The binder in this exercise covers a surface of a TnsA endonuclease N-terminal domain-containing protein from Gammaproteobacteria, made up of several strands and the helices and loops around them. The binder is a 63-residue miniprotein with three strands and a helix.

Target sequence: MAKSKYVLTEKQIIKRISEGRGAGRLSGYKPWLYVNEAPSEGRSQRVYSHLTGRIHHVLSDLEFAVFLLLDHNPAVTDIREQFPLNRDDTLNISKDGQLWHPSQGGVNLVMSSDFLVSTASKTQPKFAIQAKYSKDLKDPRTIEKLEIERRYWQLKRIPWFLVTDKEIGDAANLLI

Starting binder: NKVMVMLVGVYLPPDKNGMQEYQALFTYDGEVFSVSVDVPEDTSDEEIKRLLKEKIKEVVKKQ

This is the structural model for those sequences.
């Protein structure tokens, strides 16, 4: 069935982890989701980057716009899209914060950030980004999942940014 | 030395006082910085940009 095509069993999750999804850097990095492994509902794209030497998997027009901003900034040294969060950590965060962890079919899902970015900066060598359309932020369930992600990066002392379709143009127009 | 803004982001829905946090992530002199402002949820996009610019200038001035 179409729904079961995208629902991972526990064994499939363990297998993806063992095969190196979320590991590596630059051309050796393997994202948690390739474009063919997510529901086809919007504009998913495979886009080549000379920076990383590989094809990136972006799952929406918004993610594509963010990717382009990152790929064109000279301080950026790596872009790891669909970056899987450590599931044990997100489960502990959910339990401690009384937040409902994403699950489907009795299986706790691996959560991901849209991008984990490496930079040449000595003071801020990494930051993480989640992109969401602003209309989705009205859904309390979406906010709950974002709170798990925010706490995840907070505990790792990596800055995390939420970008929406309303803010994406502001970076291009904010001049000093 | 140029300032290059990478990203403007927003933290989650406004707090219980109606304040919402906006952030700018930028580069200056090869380093990455961020600034933030807390504003009422109905603050205009132009005012948010103005406030973020002021914060960016403060950071750059200290460098």
């Amino acid at each position: 069935m179409a729904k079961s095509k995208y629902v991972l069993t526990e064994k499939q999750i363990i297998k993806r982890i063992s095969e190196g999804r979320g590991a590596g850097r630059l051309s050796g990095y393997k994202p948690w989701l390739y474009v063919n492994e997510a529901p086809s509902e919007g504009r998913s794209q495979r886009v080549y980057s000379h920076l990383t030497g590989r094809i990136h998997h972006v799952l929406s027009d918004l993610e594509f716009a963010v990717f382009l901003l990152l790929d064109h900034n000279p301080a950026v040294t790596d872009i790891r899209e669909q970056f899987p969060l450590n599931r044990d950590d997100t489960l502990n965060i959910s339990k401690d914060g009384q937040l409902w962890h994403p699950s489907q079919g009795g299986v706790n899902l691996v959560m991901s950030s849209d991008f984990l970015v490496s930079t040449a900066s000595k003071t801020q060598p990494k930051f993480a980004i989640q992109a969401k359309y602003s209309k989705d932020l009205k859904d309390p369930r979406t906010i709950e999942k974002l709170e798990i992600e925010r706490r995840y990066w907070q505990l790792k002392r990596i800055p995390w940014f939420l970008v929406t379709d309303k803010e994406i143009g502001d970076a291009a127009n904010l001049l000093i | 030395n140029k300032v290059m803004v990478m990203l403007v982001g927003v933290y989650l829905p406004p707090d219980k006082n109606g304040m919402q946090e906006y952030q700018a992530l930028f580069t200056y002199d090869g380093e990455v910085f961020s600034v933030s402002v807390d504003v009422p949820e109905d603050t205009s996009d132009e005012e948010i940009k103005r406030l973020l610019k002021e914060k960016i200038k403060e950071v750059v001035k200290k460098q």

Every structure and every effect on binding here is computed by modelling, not measured. Each round alters the current lead, the best design so far. Changes are always in the binder, and residues numbered above 63 belong to the target.

Problem: What does M4E, in the binder's first strand, do to the starting design?

Solution: It is predicted to strengthen binding, and this design becomes the current lead. Met4 rests against target Asn73 and Pro74, whereas glutamate only grazes them, which does not explain the gain. The benefit may lie elsewhere: binder Met6 now reaches target Val76, Tyr11 hydrogen-bonds to Glu147, and Glu31 packs against Ser121.

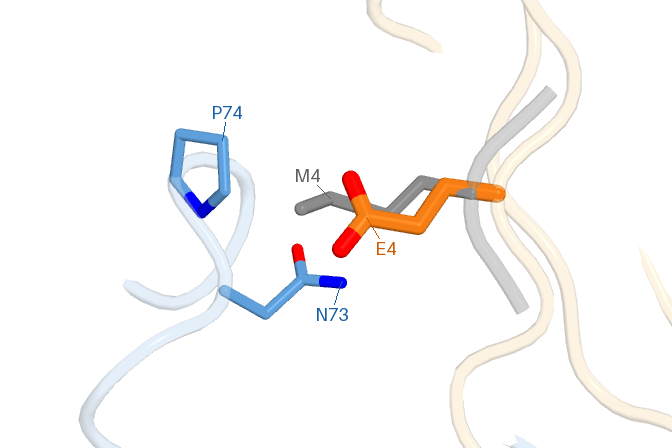
M4E beside target Asn73 and Pro74, with the old side chain gray, the new one orange and target residues blue. Throughout, dashed lines are the polar contacts of just the one model drawn; the text follows the consensus of the predictions, so the two can differ.

Problem: How does K49L, in the binder's helix, compare with the current lead?

Solution: The modelled interface deteriorates, so Lys49 stays. Leucine lies against target Asp170 and Leu174 as lysine does, but cannot form the salt bridge to Asp170. Lysine probably suits this spot because it offers both a hydrocarbon stem and a positive tip.

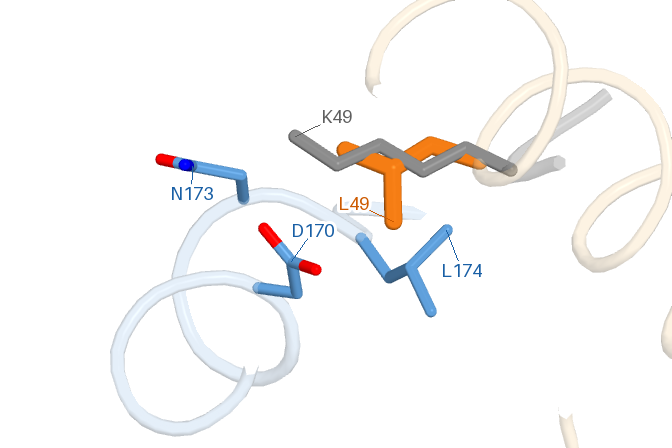
K49L with target Asp170, Asn173 and Leu174.

Problem: What follows from V8A, in the first strand?

Solution: The variant is expected to be a weaker binder and is set aside. Val8 touches target Asp170, while alanine touches Glu167 instead. A lone methyl group likely fills the space against this target helix less well.

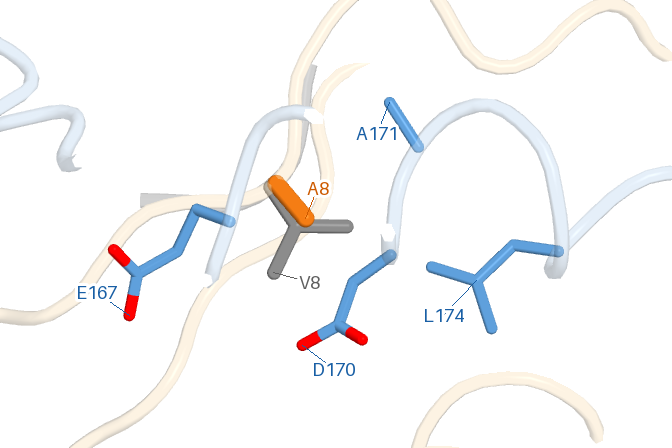
V8A with target Glu167, Asp170, Ala171 and Leu174.

Problem: What happens with V8S+Q23D, in the first and second strands?

Solution: The pair is predicted to weaken binding greatly and is dropped. In the current lead, Val8 meets target Asp170 and Gln23 lies on Phe161. The variant cannot be placed reliably on the target. Lost bulk at position 8 or a charge beside the aromatic ring could be responsible.

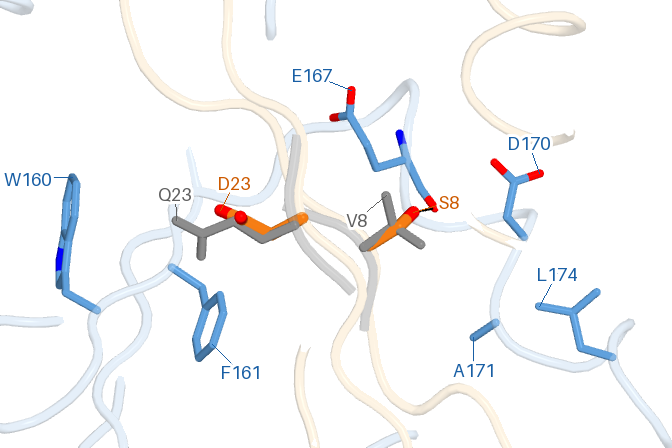
V8S+Q23D with target Trp160, Phe161, Glu167 and Asp170.

Problem: How does the design respond to V32Q, in the third strand?

Solution: The modelled interface deteriorates sharply, and valine is retained. Val32 nestles against target Thr119, Ser121 and Gln124, while its backbone hydrogen-bonds to Ser121 and Thr123. With glutamine, no dependable binding arrangement emerges. A compact, branched side chain may be what lets the backbones approach so closely.

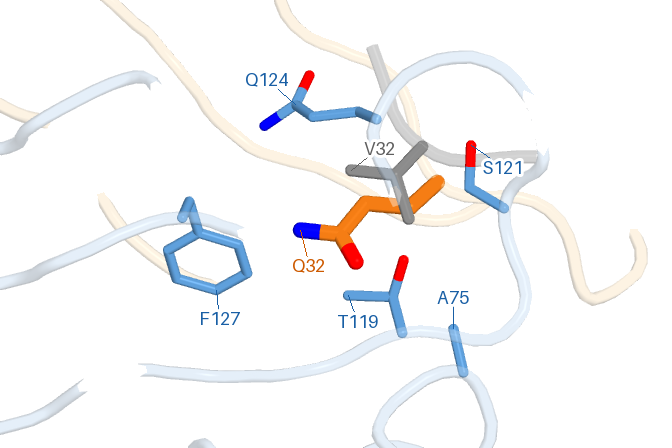
V32Q with target Thr119, Ser121, Gln124 and Phe127.

Problem: What is the effect of G9A+D45K, in the first strand and the helix?

Solution: This design is expected to be a much stronger binder and becomes the current lead. Gly9 only brushes target Leu162, but alanine packs against Phe161. Asp45 sits near the like charge of target Asp170, whereas lysine forms a salt bridge with it and hydrogen-bonds to the backbone of Lys166. Turning repulsion into attraction is a plausible reason, though this round cannot divide the credit between the changes.

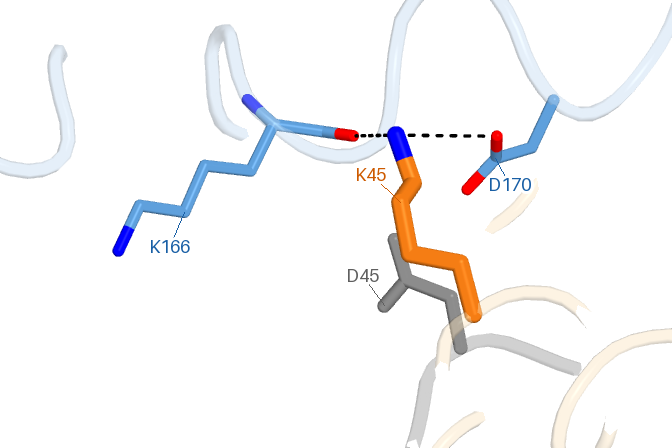
D45K with target Lys166 and Asp170.

Problem: Where does V8I leave the design?

Solution: Predicted binding is essentially unchanged, and Val8 stays. Isoleucine keeps valine's contacts in the current lead, target Glu167 and Asp170, and adds Ala171, while binder Met6 loses touch with Leu70. Either branched hydrophobic residue seems to provide enough bulk.

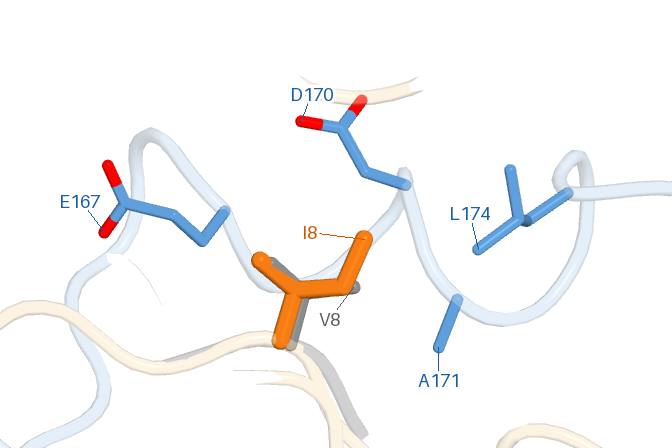
V8I with target Glu167, Asp170, Ala171 and Leu174.

Problem: What comes of Y22M+A24E, both in the second strand?

Solution: The modelled interface deteriorates greatly, and neither change is kept. Methionine touches target Glu167 as Tyr22 does. Ala24 skims Leu174, and glutamate finds no lasting partner. Binder Val5 also loses target Ala171, and Val8 and Lys49 stop packing against Asp170, suggesting that the pair loosens the fit along the target helix.

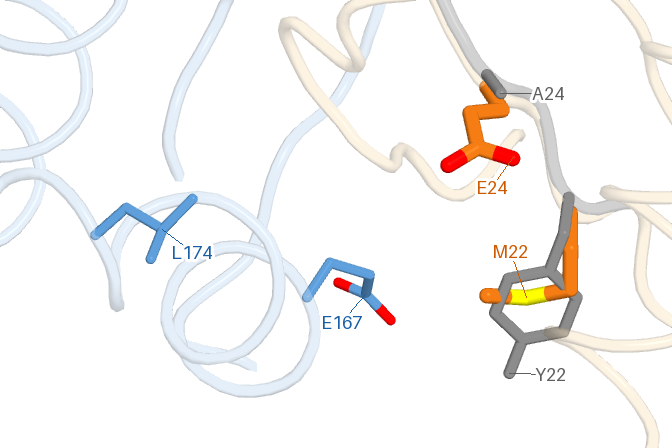
Y22M+A24E with target Glu167 and Leu174.

Problem: How does L7T+K49D, in the first strand and the helix, fare?

Solution: It is predicted to weaken binding, so the current lead stands. Leu7 contacts target Ile129 and Val163, but the smaller, polar threonine reaches only Val163. Asp49 still touches Leu174, yet replaces the salt bridge to Asp170 with a like charge. Both changes may contribute.

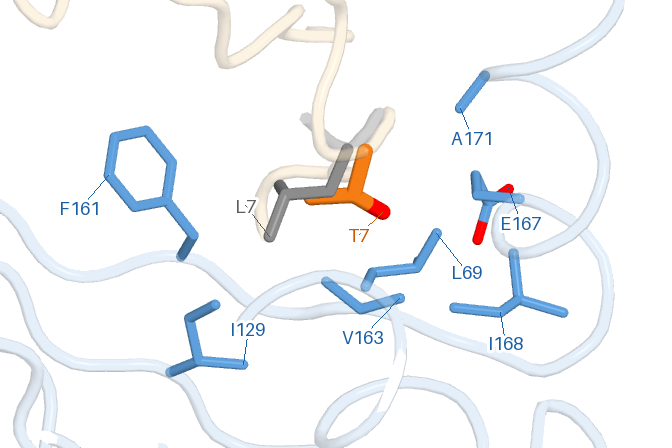
L7T with target Ile129, Phe161 and Val163 among its neighbours.

Problem: What does L25Y do in the second strand?

Solution: The variant is expected to be a far weaker binder and is discarded. Leu25 packs against target Phe127 and Phe161, while the tyrosine design has no trustworthy placement. A large ring with a polar hydroxyl probably does not fit against these phenylalanines.

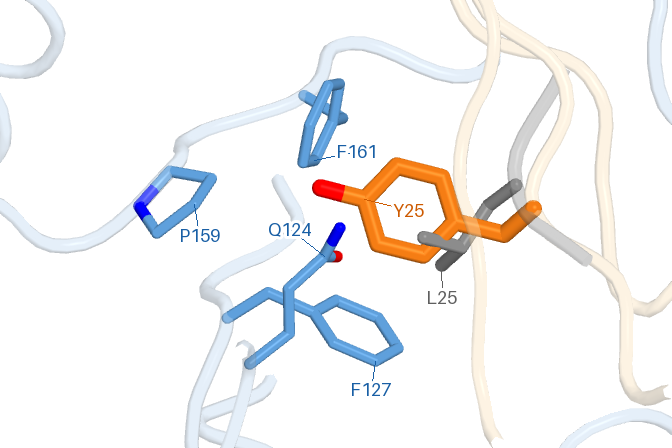
L25Y with target Gln124, Phe127, Pro159 and Phe161.

Problem: How does K45E, in the helix, affect the design?

Solution: The modelled interface deteriorates, and Lys45 remains. Glutamate gives up the salt bridge to target Asp170 and the hydrogen bond to the Lys166 backbone, and puts negative charges close together. Made alone, this change supports the inference that positive charge helps here.

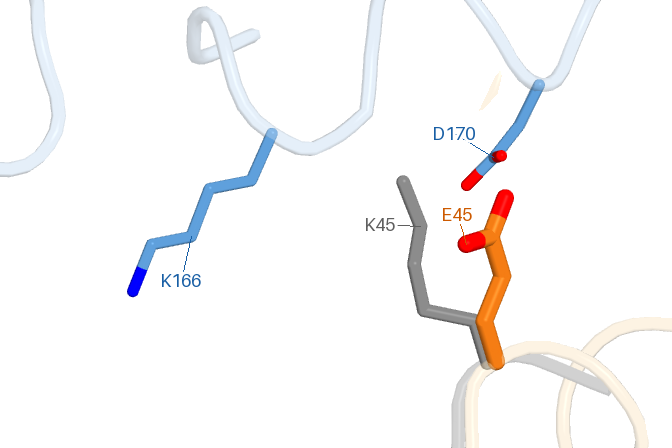
K45E with target Lys166 and Asp170.

Problem: What results from K57L, further along the helix?

Solution: Predicted binding stays about level, and the change is not adopted. Lys57 touches target Ile176, and leucine makes no persistent contact with the target. This peripheral contact appears dispensable.

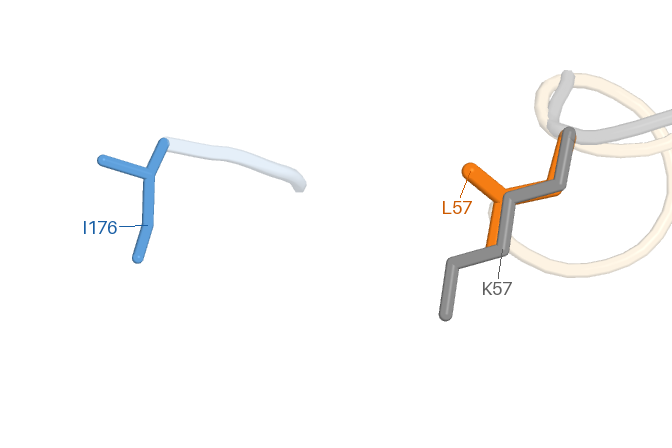
K57L with target Ile176.

Problem: What is the outcome of Y22W+S34T, in the second and third strands?

Solution: The pair is predicted to weaken binding and is left behind. Tryptophan keeps the contact with target Glu167, and threonine keeps serine's contact with Phe161 while adding hydrogen bonds to Gln124. However, binder Val8 and Val10 lose Glu167. Contacts are both gained and lost, and they do not clearly account for the result.

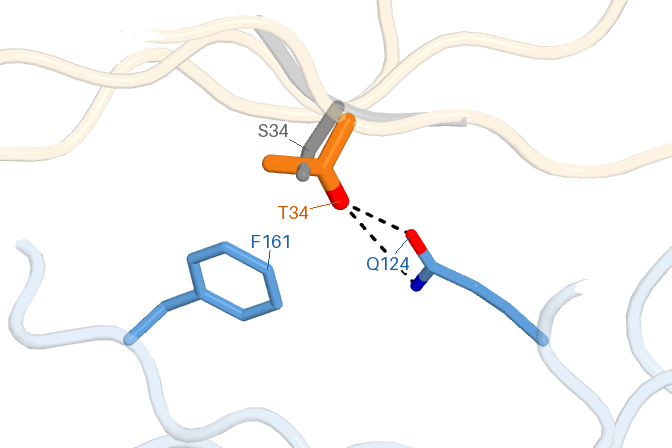
S34T with target Gln124 and Phe161.

Problem: What happens with L12R+I56V, in the loop after the first strand and in the helix?

Solution: This design is expected to be a weaker binder, so the current lead holds. Leu12 packs against target Leu137, while arginine settles on nothing. Valine preserves the contact of Ile56 with target Ile176. The lost hydrophobic contact in the loop is the more visible suspect, but neither change is tested alone.

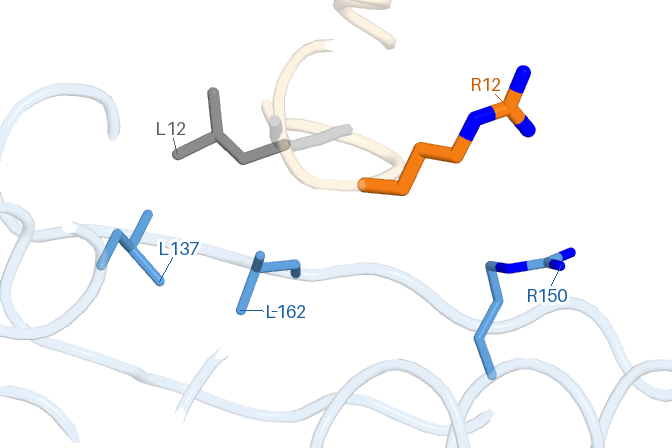
L12R with target Leu137, Arg150 and Leu162.

Problem: How does Y22F+S34R, in the second and third strands, compare?

Solution: The modelled interface deteriorates markedly, and the pair is dropped. Phenylalanine still meets target Glu167. Arginine retains Phe161 and adds Pro159, while binder Glu31 loses its hydrogen bond to the Thr123 backbone. These small shifts do not explain so large a decline.

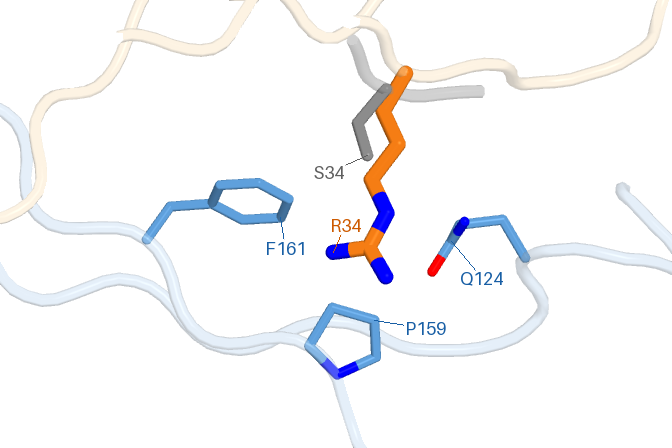
S34R with target Gln124, Pro159 and Phe161.

Problem: What does L7F+K45F, in the first strand and the helix, bring about?

Solution: It is predicted to weaken binding and is not carried forward. Phe7 adds target Phe127 and Phe161 to leucine's Ile129 and Val163, but neighbouring Met6 loses Leu70 and Val76. Phe45 lies against target Glu167 and Asp170 without lysine's salt bridge or hydrogen bond. The extra packing apparently does not make up for these losses.

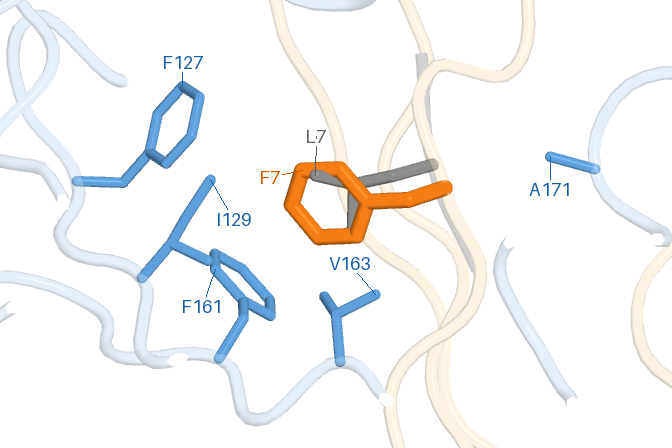
L7F with target Phe127, Ile129, Phe161 and Val163.

Problem: What is the effect of L12M+L25V, in the loop and the second strand?

Solution: The modelled interface improves, making this the current lead. Leu12 touches only target Leu137, while flexible methionine also reaches Ile143 and Leu162. Val25 keeps leucine's contacts with Phe127 and Phe161. Wider hydrophobic coverage by the loop may explain the gain, although the smaller valine could also help.

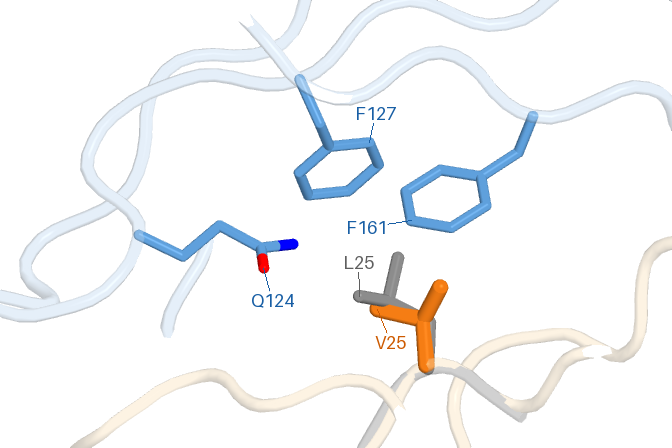
L25V with target Gln124, Phe127 and Phe161.

Problem: What follows from L7D+I56F, in the first strand and the helix?

Solution: The variant is expected to be a much weaker binder and is set aside. In the current lead, Leu7 rests on target Ile129 and Phe161, and Ile56 on Ile176. No credible complex is found for the variant. Burying aspartate among hydrophobic residues is likely costly, though Phe56 may add strain.

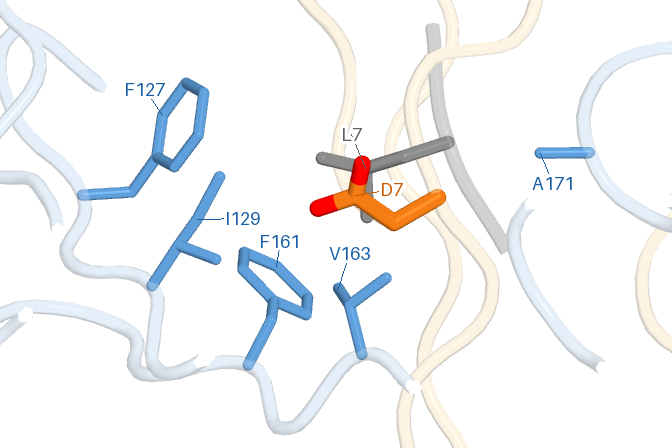
L7D with target Phe127, Ile129, Phe161 and Val163.

The best design overall carries M4E+G9A+L12M+L25V+D45K. It has a confidently modelled interface and is expected to be a much stronger binder than the starting design.

Final binder: NKVEVMLVAVYMPPDKNGMQEYQAVFTYDGEVFSVSVDVPEDTSKEEIKRLLKEKIKEVVKKQ

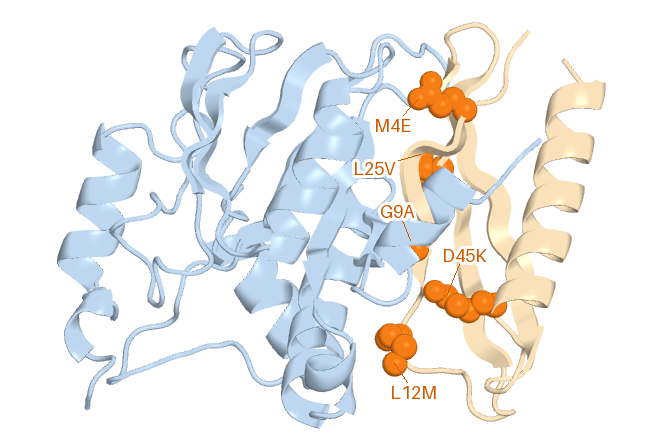
The whole final complex, with the target pale blue, the binder pale orange and side chains that differ from the start as orange spheres.

The predictions favor a binder that covers target Phe127, Ile129 and Phe161 with modest hydrophobic side chains: leucine at 7, alanine at 9, and valine or leucine at 25. Methionine at 12 extends that cover to Leu137, Ile143 and Leu162. Backbone hydrogen bonds join binder Val10 to target Leu162, and binder Val32 to Ser121 and Thr123, beside the polar contacts of binder Glu31. Along the target helix, the predictions favor valine or isoleucine at 8 and lysines at 45 and 49 facing Asp170. Glutamate is preferred to methionine at 4, and the contact at 57 matters little.

The modelling argues against acidic or hydrophobic replacements for the lysines at 45 and 49, a smaller residue at 8, tyrosine at 25 and glutamine at 32. Polar residues at 7, arginine at 12, and replacements for Tyr22 or Ser34 also look unpromising, though these are seen only in paired changes.